# Mutating a nanobody against a Lysobacter immunity protein

The target is an Immunity protein 35 domain-containing protein from Lysobacter.

Target sequence: MAAIDFEAARHLAQTRIASHAHLGQDEFVLVPEHTRETARGWVFFYNSREFVETGNASAMLAGNGPILVERDGTVIDLPTHCDWEEAIRTP

Starting nanobody, numbered sequentially along its chain: EVQLVESGGGLVQPGGSLTLSCAASGFTFSTSAMAWYRQAPGKKRELVAYIYASGGTLYMKSVKGRFTISRDNAKNSVYLQMNSLRAEDTAVYYCAAKERGGKEVYWGQGTLVTVSS

Predicted structure:
Amino acid sequence: MAAIDFEAARHLAQTRIASHAHLGQDEFVLVPEHTRETARGWVFFYNSREFVETGNASAMLAGNGPILVERDGTVIDLPTHCDWEEAIRTP
Amino acid sequence: EVQLVESGGGLVQPGGSLTLSCAASGFTFSTSAMAWYRQAPGKKRELVAYIYASGGTLYMKSVKGRFTISRDNAKNSVYLQMNSLRAEDTAVYYCAAKERGGKEVYWGQGTLVTVSS
């Protein structure tokens, strides 16, 4: 099975956060300087576009778990209640 | 009753370091987003650093590499380690919090950081 590259992983993460926004929330964007590459794949962080662009505190998201895209293209919503490094250690 | 109490501000020379602390109470800290904002004289309040409940961080460009936000859920505290301070970092620094599922942003009263020779 061929591993996907970073750009493919980024597009998958973008699609996942767009689906979260479609549920009646504001427009969401990835925060690319936070993306972490691990042995398992890439962890992407996201927030509202308004928060990222303006810093408006009212627009900050507070319960958005990061997105893991595994090297085979599997997309996983990580939990919001624990550290992302701990979350990716468990299968 | 929600409280955010900042501490650690003071006068420091350019190139120096300070650690700011924010002690939180009255809300569920471990699932909340936390941030530091600052307001320099004559300027609008601006985001400095943000930390997700899950531990990821976001920094404004001018502080990236010099400032580090961290949190300690056992102590209900968020920190800002400020290194390589510059005169333009002079501001009142505010702790901010937003609960999971909440609409309201909670604010501390601020702690003054002055960077001067």

Every structure and binding outcome here comes from computational prediction, not measurement.

## Trial 1: S54H and E99Q

The binder's Ser54, in the CDR2 loop, rests against target Pro66 and shares a backbone hydrogen bond with Trp84. Glu99, in CDR3, only grazes target Ala62. Predicted binding after S54H and E99Q remains comparable, so the starting design stays the current lead.

His54 keeps serine's contacts, adds target Phe45 and Gly65, and bonds to the Asn64 backbone, while Gln99 remains peripheral. Extra contacts do not necessarily make a better design.

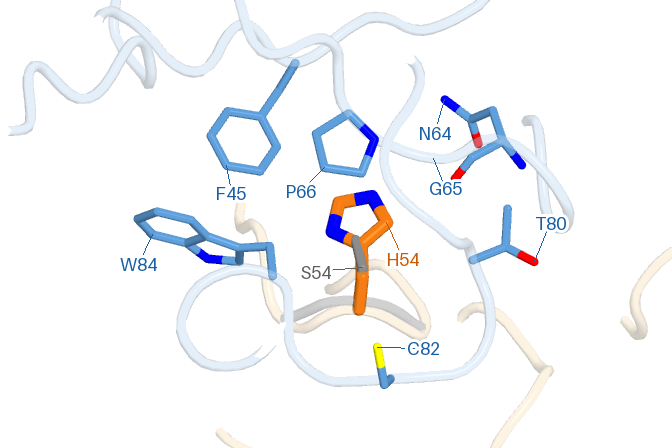
S54H near target Phe45, Asn64, Pro66 and Trp84, with the old side chain gray, the new one orange and target residues blue. These views use one predicted model apiece and draw its polar contacts as dashes; a bond that most other predictions lack is treated as absent in the text.

## Trial 2: G56I and V105F

Gly56 in CDR2 brushes target Phe45 and Trp84, and Val105 in CDR3 sits against target Ala57. With G56I and V105F, the binder is predicted to be far looser than the current lead.

No reliable bound structure emerges. Both mutations add bulk, so crowding is possible, but neither can be singled out.

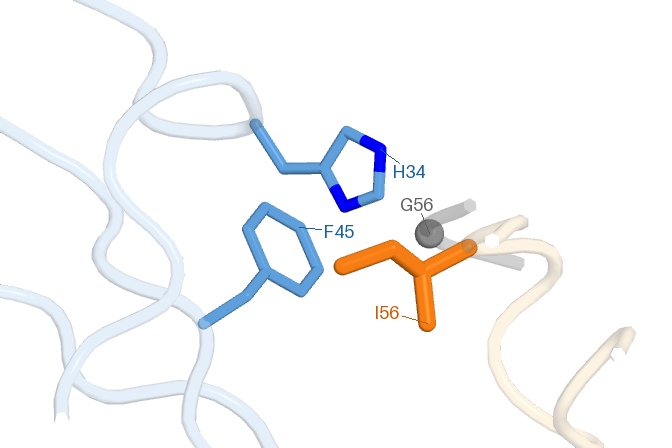
G56I beside target His34 and Phe45.

## Trial 3: K98L and E99I

Here K98L and E99I are examined, both in CDR3. Lys98 lies against target Met60 and Ala62 and hydrogen bonds to the backbone of Ser58 and Met60, while Glu99 hardly reaches the target. Modelled binding is greatly diminished.

The variant cannot be placed with confidence. Leucine offers hydrocarbon surface but no side-chain donor for the target's backbone oxygens, which may be part of the cost.

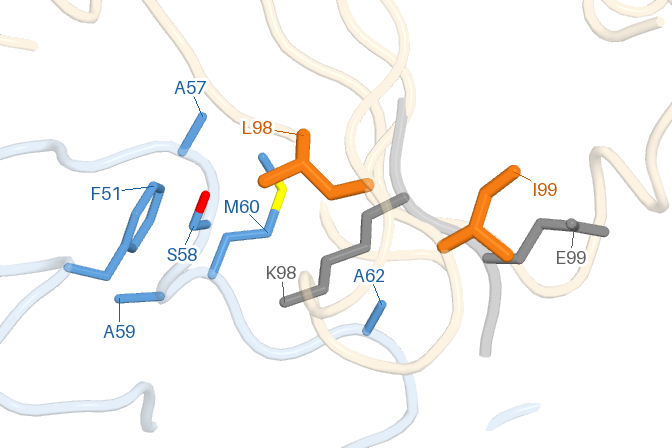
K98L and E99I, laid onto the earlier design's pose, near target Ser58, Met60 and Ala62.

## Trial 4: Y52M and G56L

Tyr52 in CDR2 contacts target Phe45, Tyr46 and Asn64 and bonds to the Tyr46 backbone, whereas the binder's Gly56 makes only glancing contact. Predicted binding after Y52M and G56L improves, and this variant becomes the current lead.

Leu56 now nestles against target His34 and Phe45, and Met52 meets target Met60. Hydrogen bonds from binder positions 50, 52 and 54 disappear. Covering the two target rings with leucine plausibly helps outweigh those losses, although methionine may share the credit.

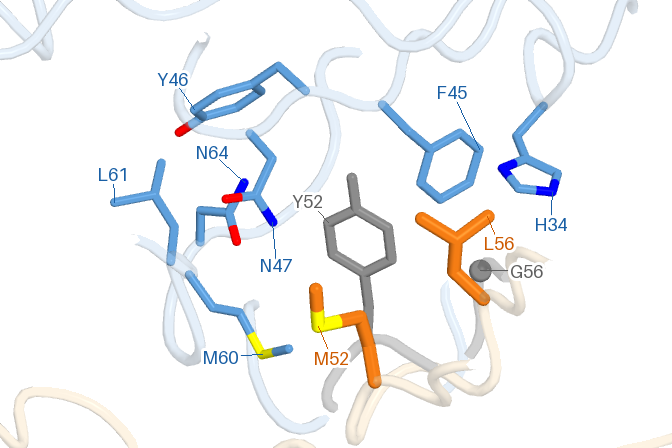
Y52M and G56L among target His34, Phe45, Tyr46 and Met60.

## Trial 5: L58F and V105K

Leu58 in CDR2 leans on target His34, and the binder's Val105 on target Ala57. The variant carrying L58F and V105K is expected to bind much more loosely than the current lead.

Its position on the target is uncertain. A rigid ring may fit poorly beside His34, or lysine's charge may be unwelcome against Ala57's methyl group.

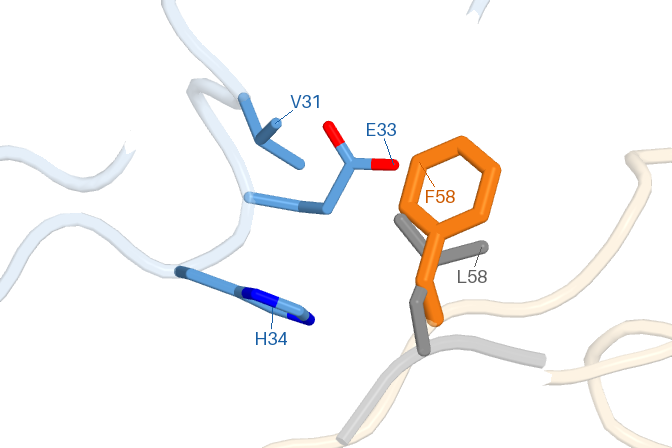
L58F near target Val31, Glu33 and His34.

## Trial 6: K98P and R100K

This trial examines K98P and R100K in CDR3. Lys98 holds the target loop around Met60, while Arg100 touches target Gly63 and hydrogen bonds to Thr80 and His81. Computed binding is sharply reduced.

There is no dependable complex to inspect. Proline cannot donate hydrogen bonds and restricts the backbone, and lysine is shorter than arginine, so both attachments could suffer.

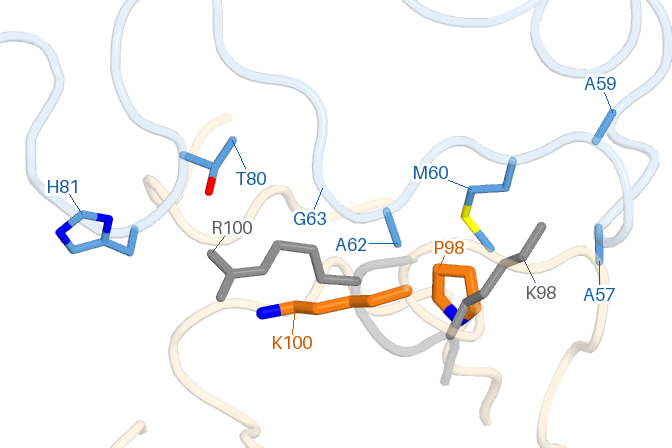
K98P and R100K with target Met60, Ala62, Thr80 and His81.

## Trial 7: A35V and L56I

Ala35 in CDR1 has no consistent target contact, while the binder's Leu56 covers target His34 and Phe45. Predicted binding after A35V and L56I deteriorates.

Val35 reaches target Met60 and Ile56 keeps both of leucine's partners, so the contacts do not explain the decline. Both new side chains branch close to the backbone, which might make for a more awkward fit.

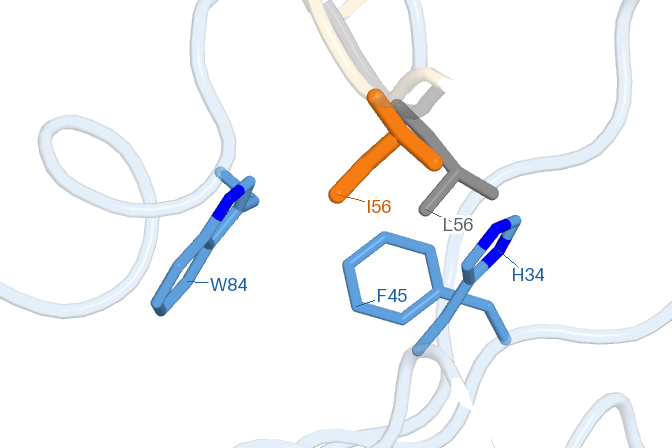
L56I beside target His34, Phe45 and Trp84.

## Trial 8: A33M and L56G

Ala33 in CDR1 rests on target Ala62, and the binder's Leu56 on target His34 and Phe45. A33M and L56G give a binder modelled as far looser than the current lead.

Met33 spreads across target Phe51, Met60 and Ala62, but Gly56 scarcely reaches His34 or Phe45. Losing leucine's packing is a likely cost, even though the binder's Met52 picks up Phe45. The larger residue at 33 could also be responsible.

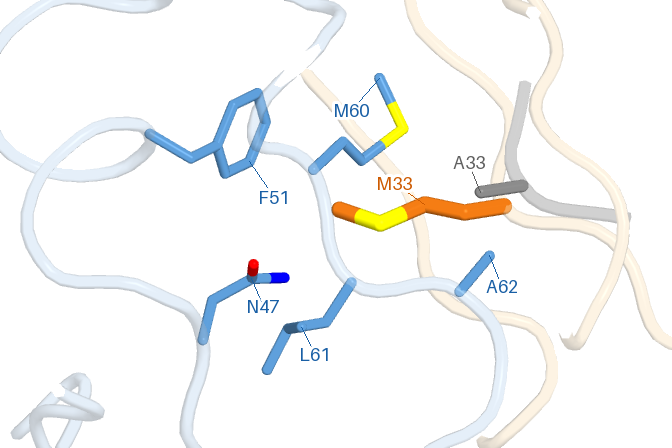
A33M near target Phe51, Met60 and Ala62.

## Trial 9: Y50E

Here Y50E is examined alone. Tyr50, in CDR2, lies against target Phe51. Predicted binding is strongly diminished by the mutation.

Glu50 still touches Phe51 and also reaches target Met60, but both are nonpolar partners. Replacing an aromatic ring with a carboxylate probably buries a charge where little can compensate for its lost water.

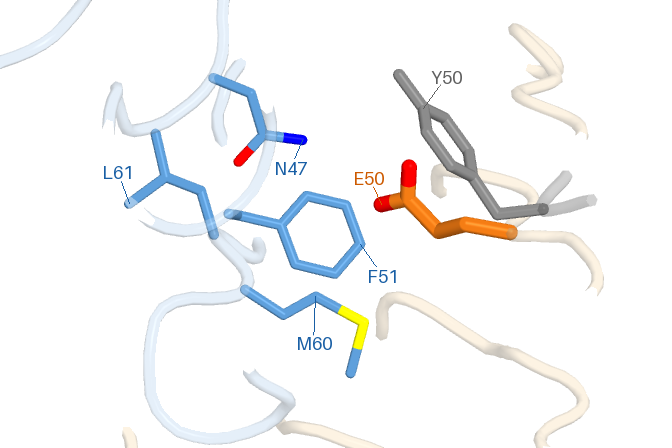
Y50E among target Asn47, Phe51, Met60 and Leu61.

## Trial 10: T31R and K98L

Thr31 in CDR1 skims target Ala62, while the binder's Lys98 bonds to the target backbone at Ser58 and Met60. Computed binding after T31R and K98L deteriorates steeply.

The prediction yields no trustworthy arrangement. K98L has now fared this way with two different companions, which casts suspicion on leucine without isolating it.

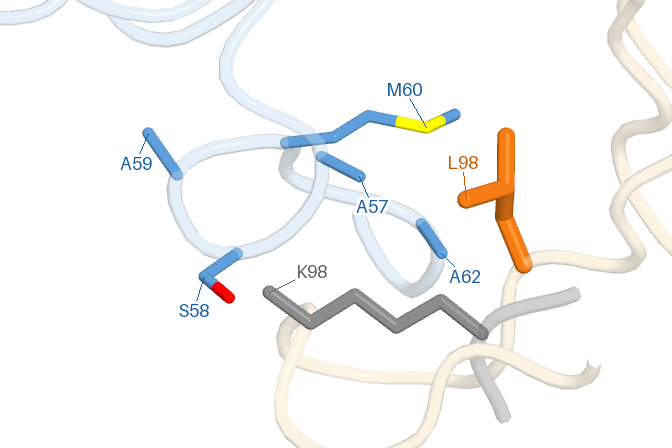
K98L beside target Ser58, Met60 and Ala62.

## Trial 11: R100S and V105I

The binder's Arg100 reaches target Gly63, Thr80 and His81, and its Val105 meets target Ala57. With R100S and V105I, binding is expected to be looser than in the current lead.

Ile105 preserves the Ala57 contact, but Ser100 only brushes target Ala62 and Gly63. Serine seems too short to replace arginine's hydrogen bonds, making it the likelier cause.

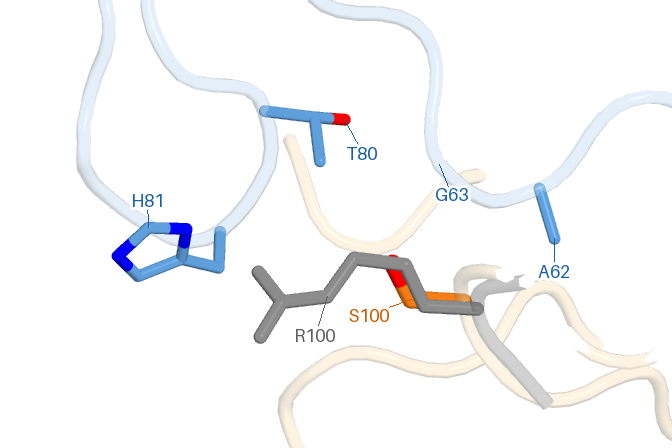
R100S with target Ala62, Gly63, Thr80 and His81.

## Trial 12: R100H

This trial examines R100H, replacing only the binder arginine that touches target Gly63 and bonds to Thr80 and His81. Modelled binding is diminished.

His100 stays against Gly63 but makes neither bond. Gains elsewhere, including a bond from binder Tyr50 to target Asn47, do not compensate. This supports the idea that arginine's long polar reach matters.

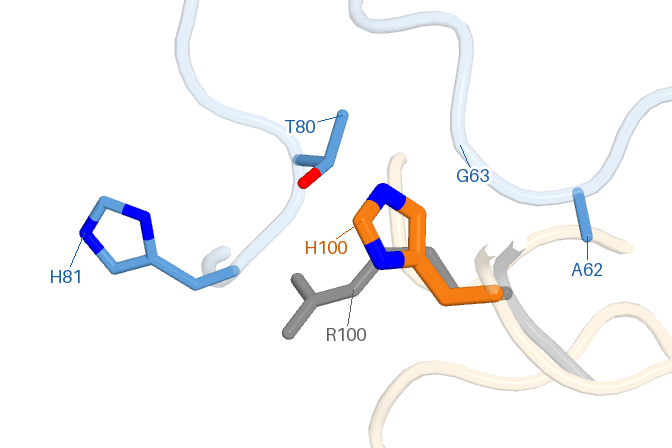
R100H near target Gly63, Thr80 and His81.

## Trial 13: L58S

The binder's Leu58 sits against His34 in a target helix. Predicted binding after L58S improves, and the mutation joins Y52M and G56L in the current lead.

Ser58 forms a hydrogen bond with neighboring target Glu33. A small hydroxyl apparently suits this acidic spot better than leucine's hydrocarbon, and with no accompanying mutation, the gain belongs to L58S.

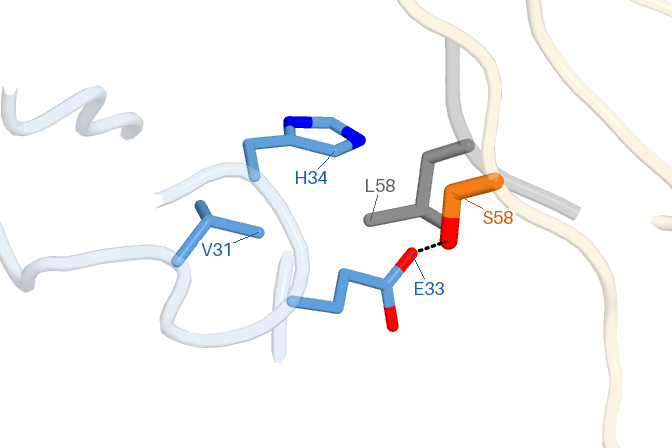
L58S beside target Val31, Glu33 and His34.

## Trial 14: S54A and K98W

The binder's Ser54 now only grazes target Trp84. Its Lys98 still contacts target Met60 and Ala62 and bonds to that loop's backbone. With S54A and K98W, the binder is predicted to be tighter than the current lead, and both mutations are carried forward.

Trp98 spans target Phe51, Ala57, Met60 and Ala62 and bonds to the Ala57 backbone, while binder Tyr37 loses its own bond there. Tryptophan pairs a broad nonpolar face with a hydrogen bond donor, which leucine and proline side chains lack. Ala54 remains marginal, so Trp98 is the likelier contributor, though it is not tested alone. Binder Ser58 also gains a bond to target His34.

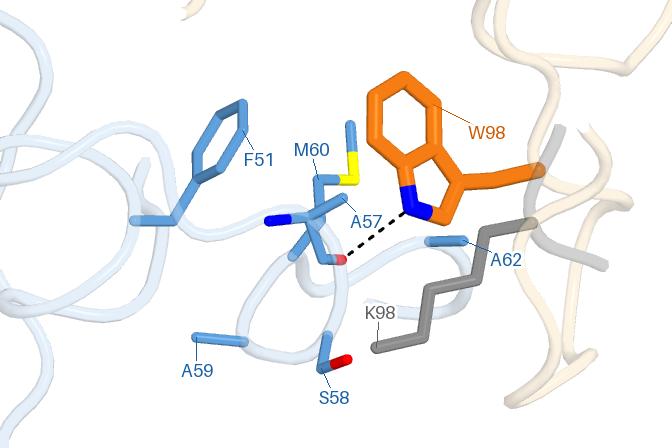
K98W among target Phe51, Ala57, Met60 and Ala62.

## Trial 15: L56G and S58L

Here L56G and S58L restore two starting residues in CDR2. Leu56 covers target His34 and Phe45, and Ser58 bonds to target Glu33 and His34. Predicted binding is greatly diminished.

Both replacements make only faint contact, and binder Tyr50 loses its packing against His34 too. The loop appears to give up much of its hold on this target helix.

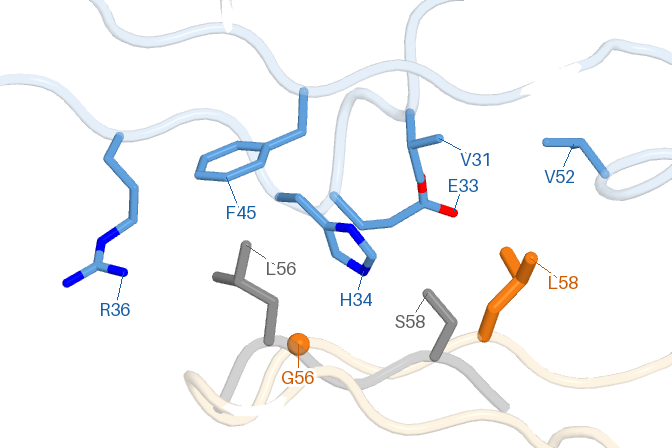
S58L and L56G near target Glu33, His34, Phe45 and Val52.

## Trial 16: A33V

In the current lead, Ala33 of CDR1 just brushes target Met60. Computed binding after A33V remains comparable, so alanine stays.

Val33 makes fuller contact with Met60, and binder Gly101 gains a backbone bond to target Ala62. However, binder Met52 loses Met60, so the changes may simply offset one another.

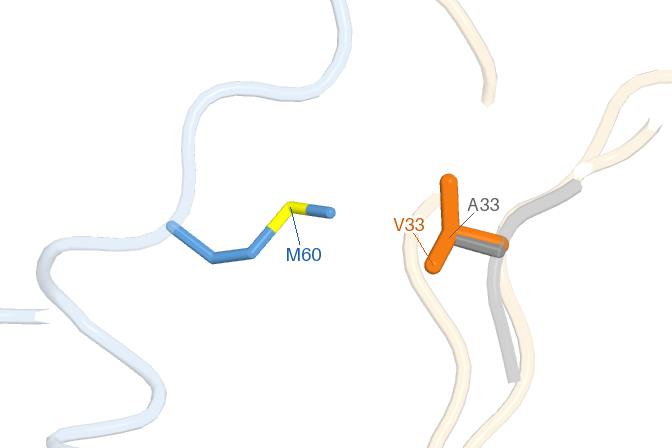
A33V beside target Met60.

## Trial 17: L56P and W98K

The binder's Leu56 lies on target His34 and Phe45, and its Trp98 on the patch around target Met60. The variant with L56P and W98K is predicted to be much looser than the current lead.

Pro56 keeps the same partners, though it may strain CDR2. Lys98 recovers its earlier backbone bonds but leaves out target Phe51 and Ala57, and binder Arg100 loses its bond to target Thr80. Either mutation, or both, could account for the drop.

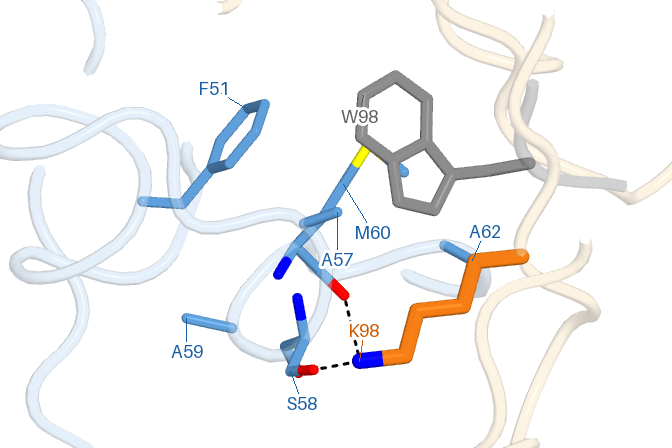
W98K with target Phe51, Ala57, Ser58 and Met60.

## The final design: Y52M, S54A, G56L, L58S and K98W

The best design is the lead from trial 14. It is predicted to bind far better than the starting nanobody, and its interface is modelled with confidence.

Final sequence: EVQLVESGGGLVQPGGSLTLSCAASGFTFSTSAMAWYRQAPGKKRELVAYIMAAGLTSYMKSVKGRFTISRDNAKNSVYLQMNSLRAEDTAVYYCAAWERGGKEVYWGQGTLVTVSS

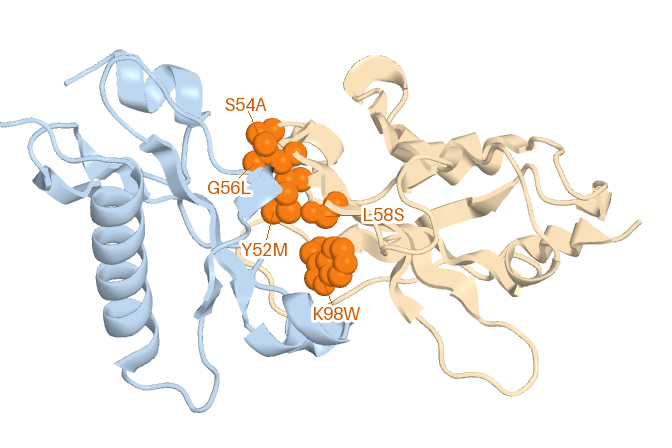
The final complex, with the target pale blue, the binder pale orange and side chains that differ from the start as orange spheres.

## What this target wants from a binder

The predictions favor broad nonpolar coverage of target Phe51, Ala57, Met60 and Ala62. Binder Trp98 spans that patch while bonding to its backbone, with aromatic Tyr50 on Phe51 and Met52 on Met60. The binder's Val105 and framework residues Tyr37, Leu47 and Trp107 complete the cover.

Around target His34, they favor leucine at binder position 56, which also reaches target Phe45, and a small hydroxyl at 58 to bond with target Glu33. The backbone of binder Thr57 adds a bond to His34. At position 100, a long donor such as arginine is preferred for reaching target Thr80.

The clearest things to avoid in the binder are glutamate at 50 and shorter residues at 100. Glycine, isoleucine or proline at 56, leucine or proline at 98, and phenylalanine or lysine at 105 also look unfavorable, though those mutations come only in pairs. Added contacts from positions 33 and 54 bring no predicted gain: matching each side chain to the chemistry it faces appears to matter more than touching more of the target.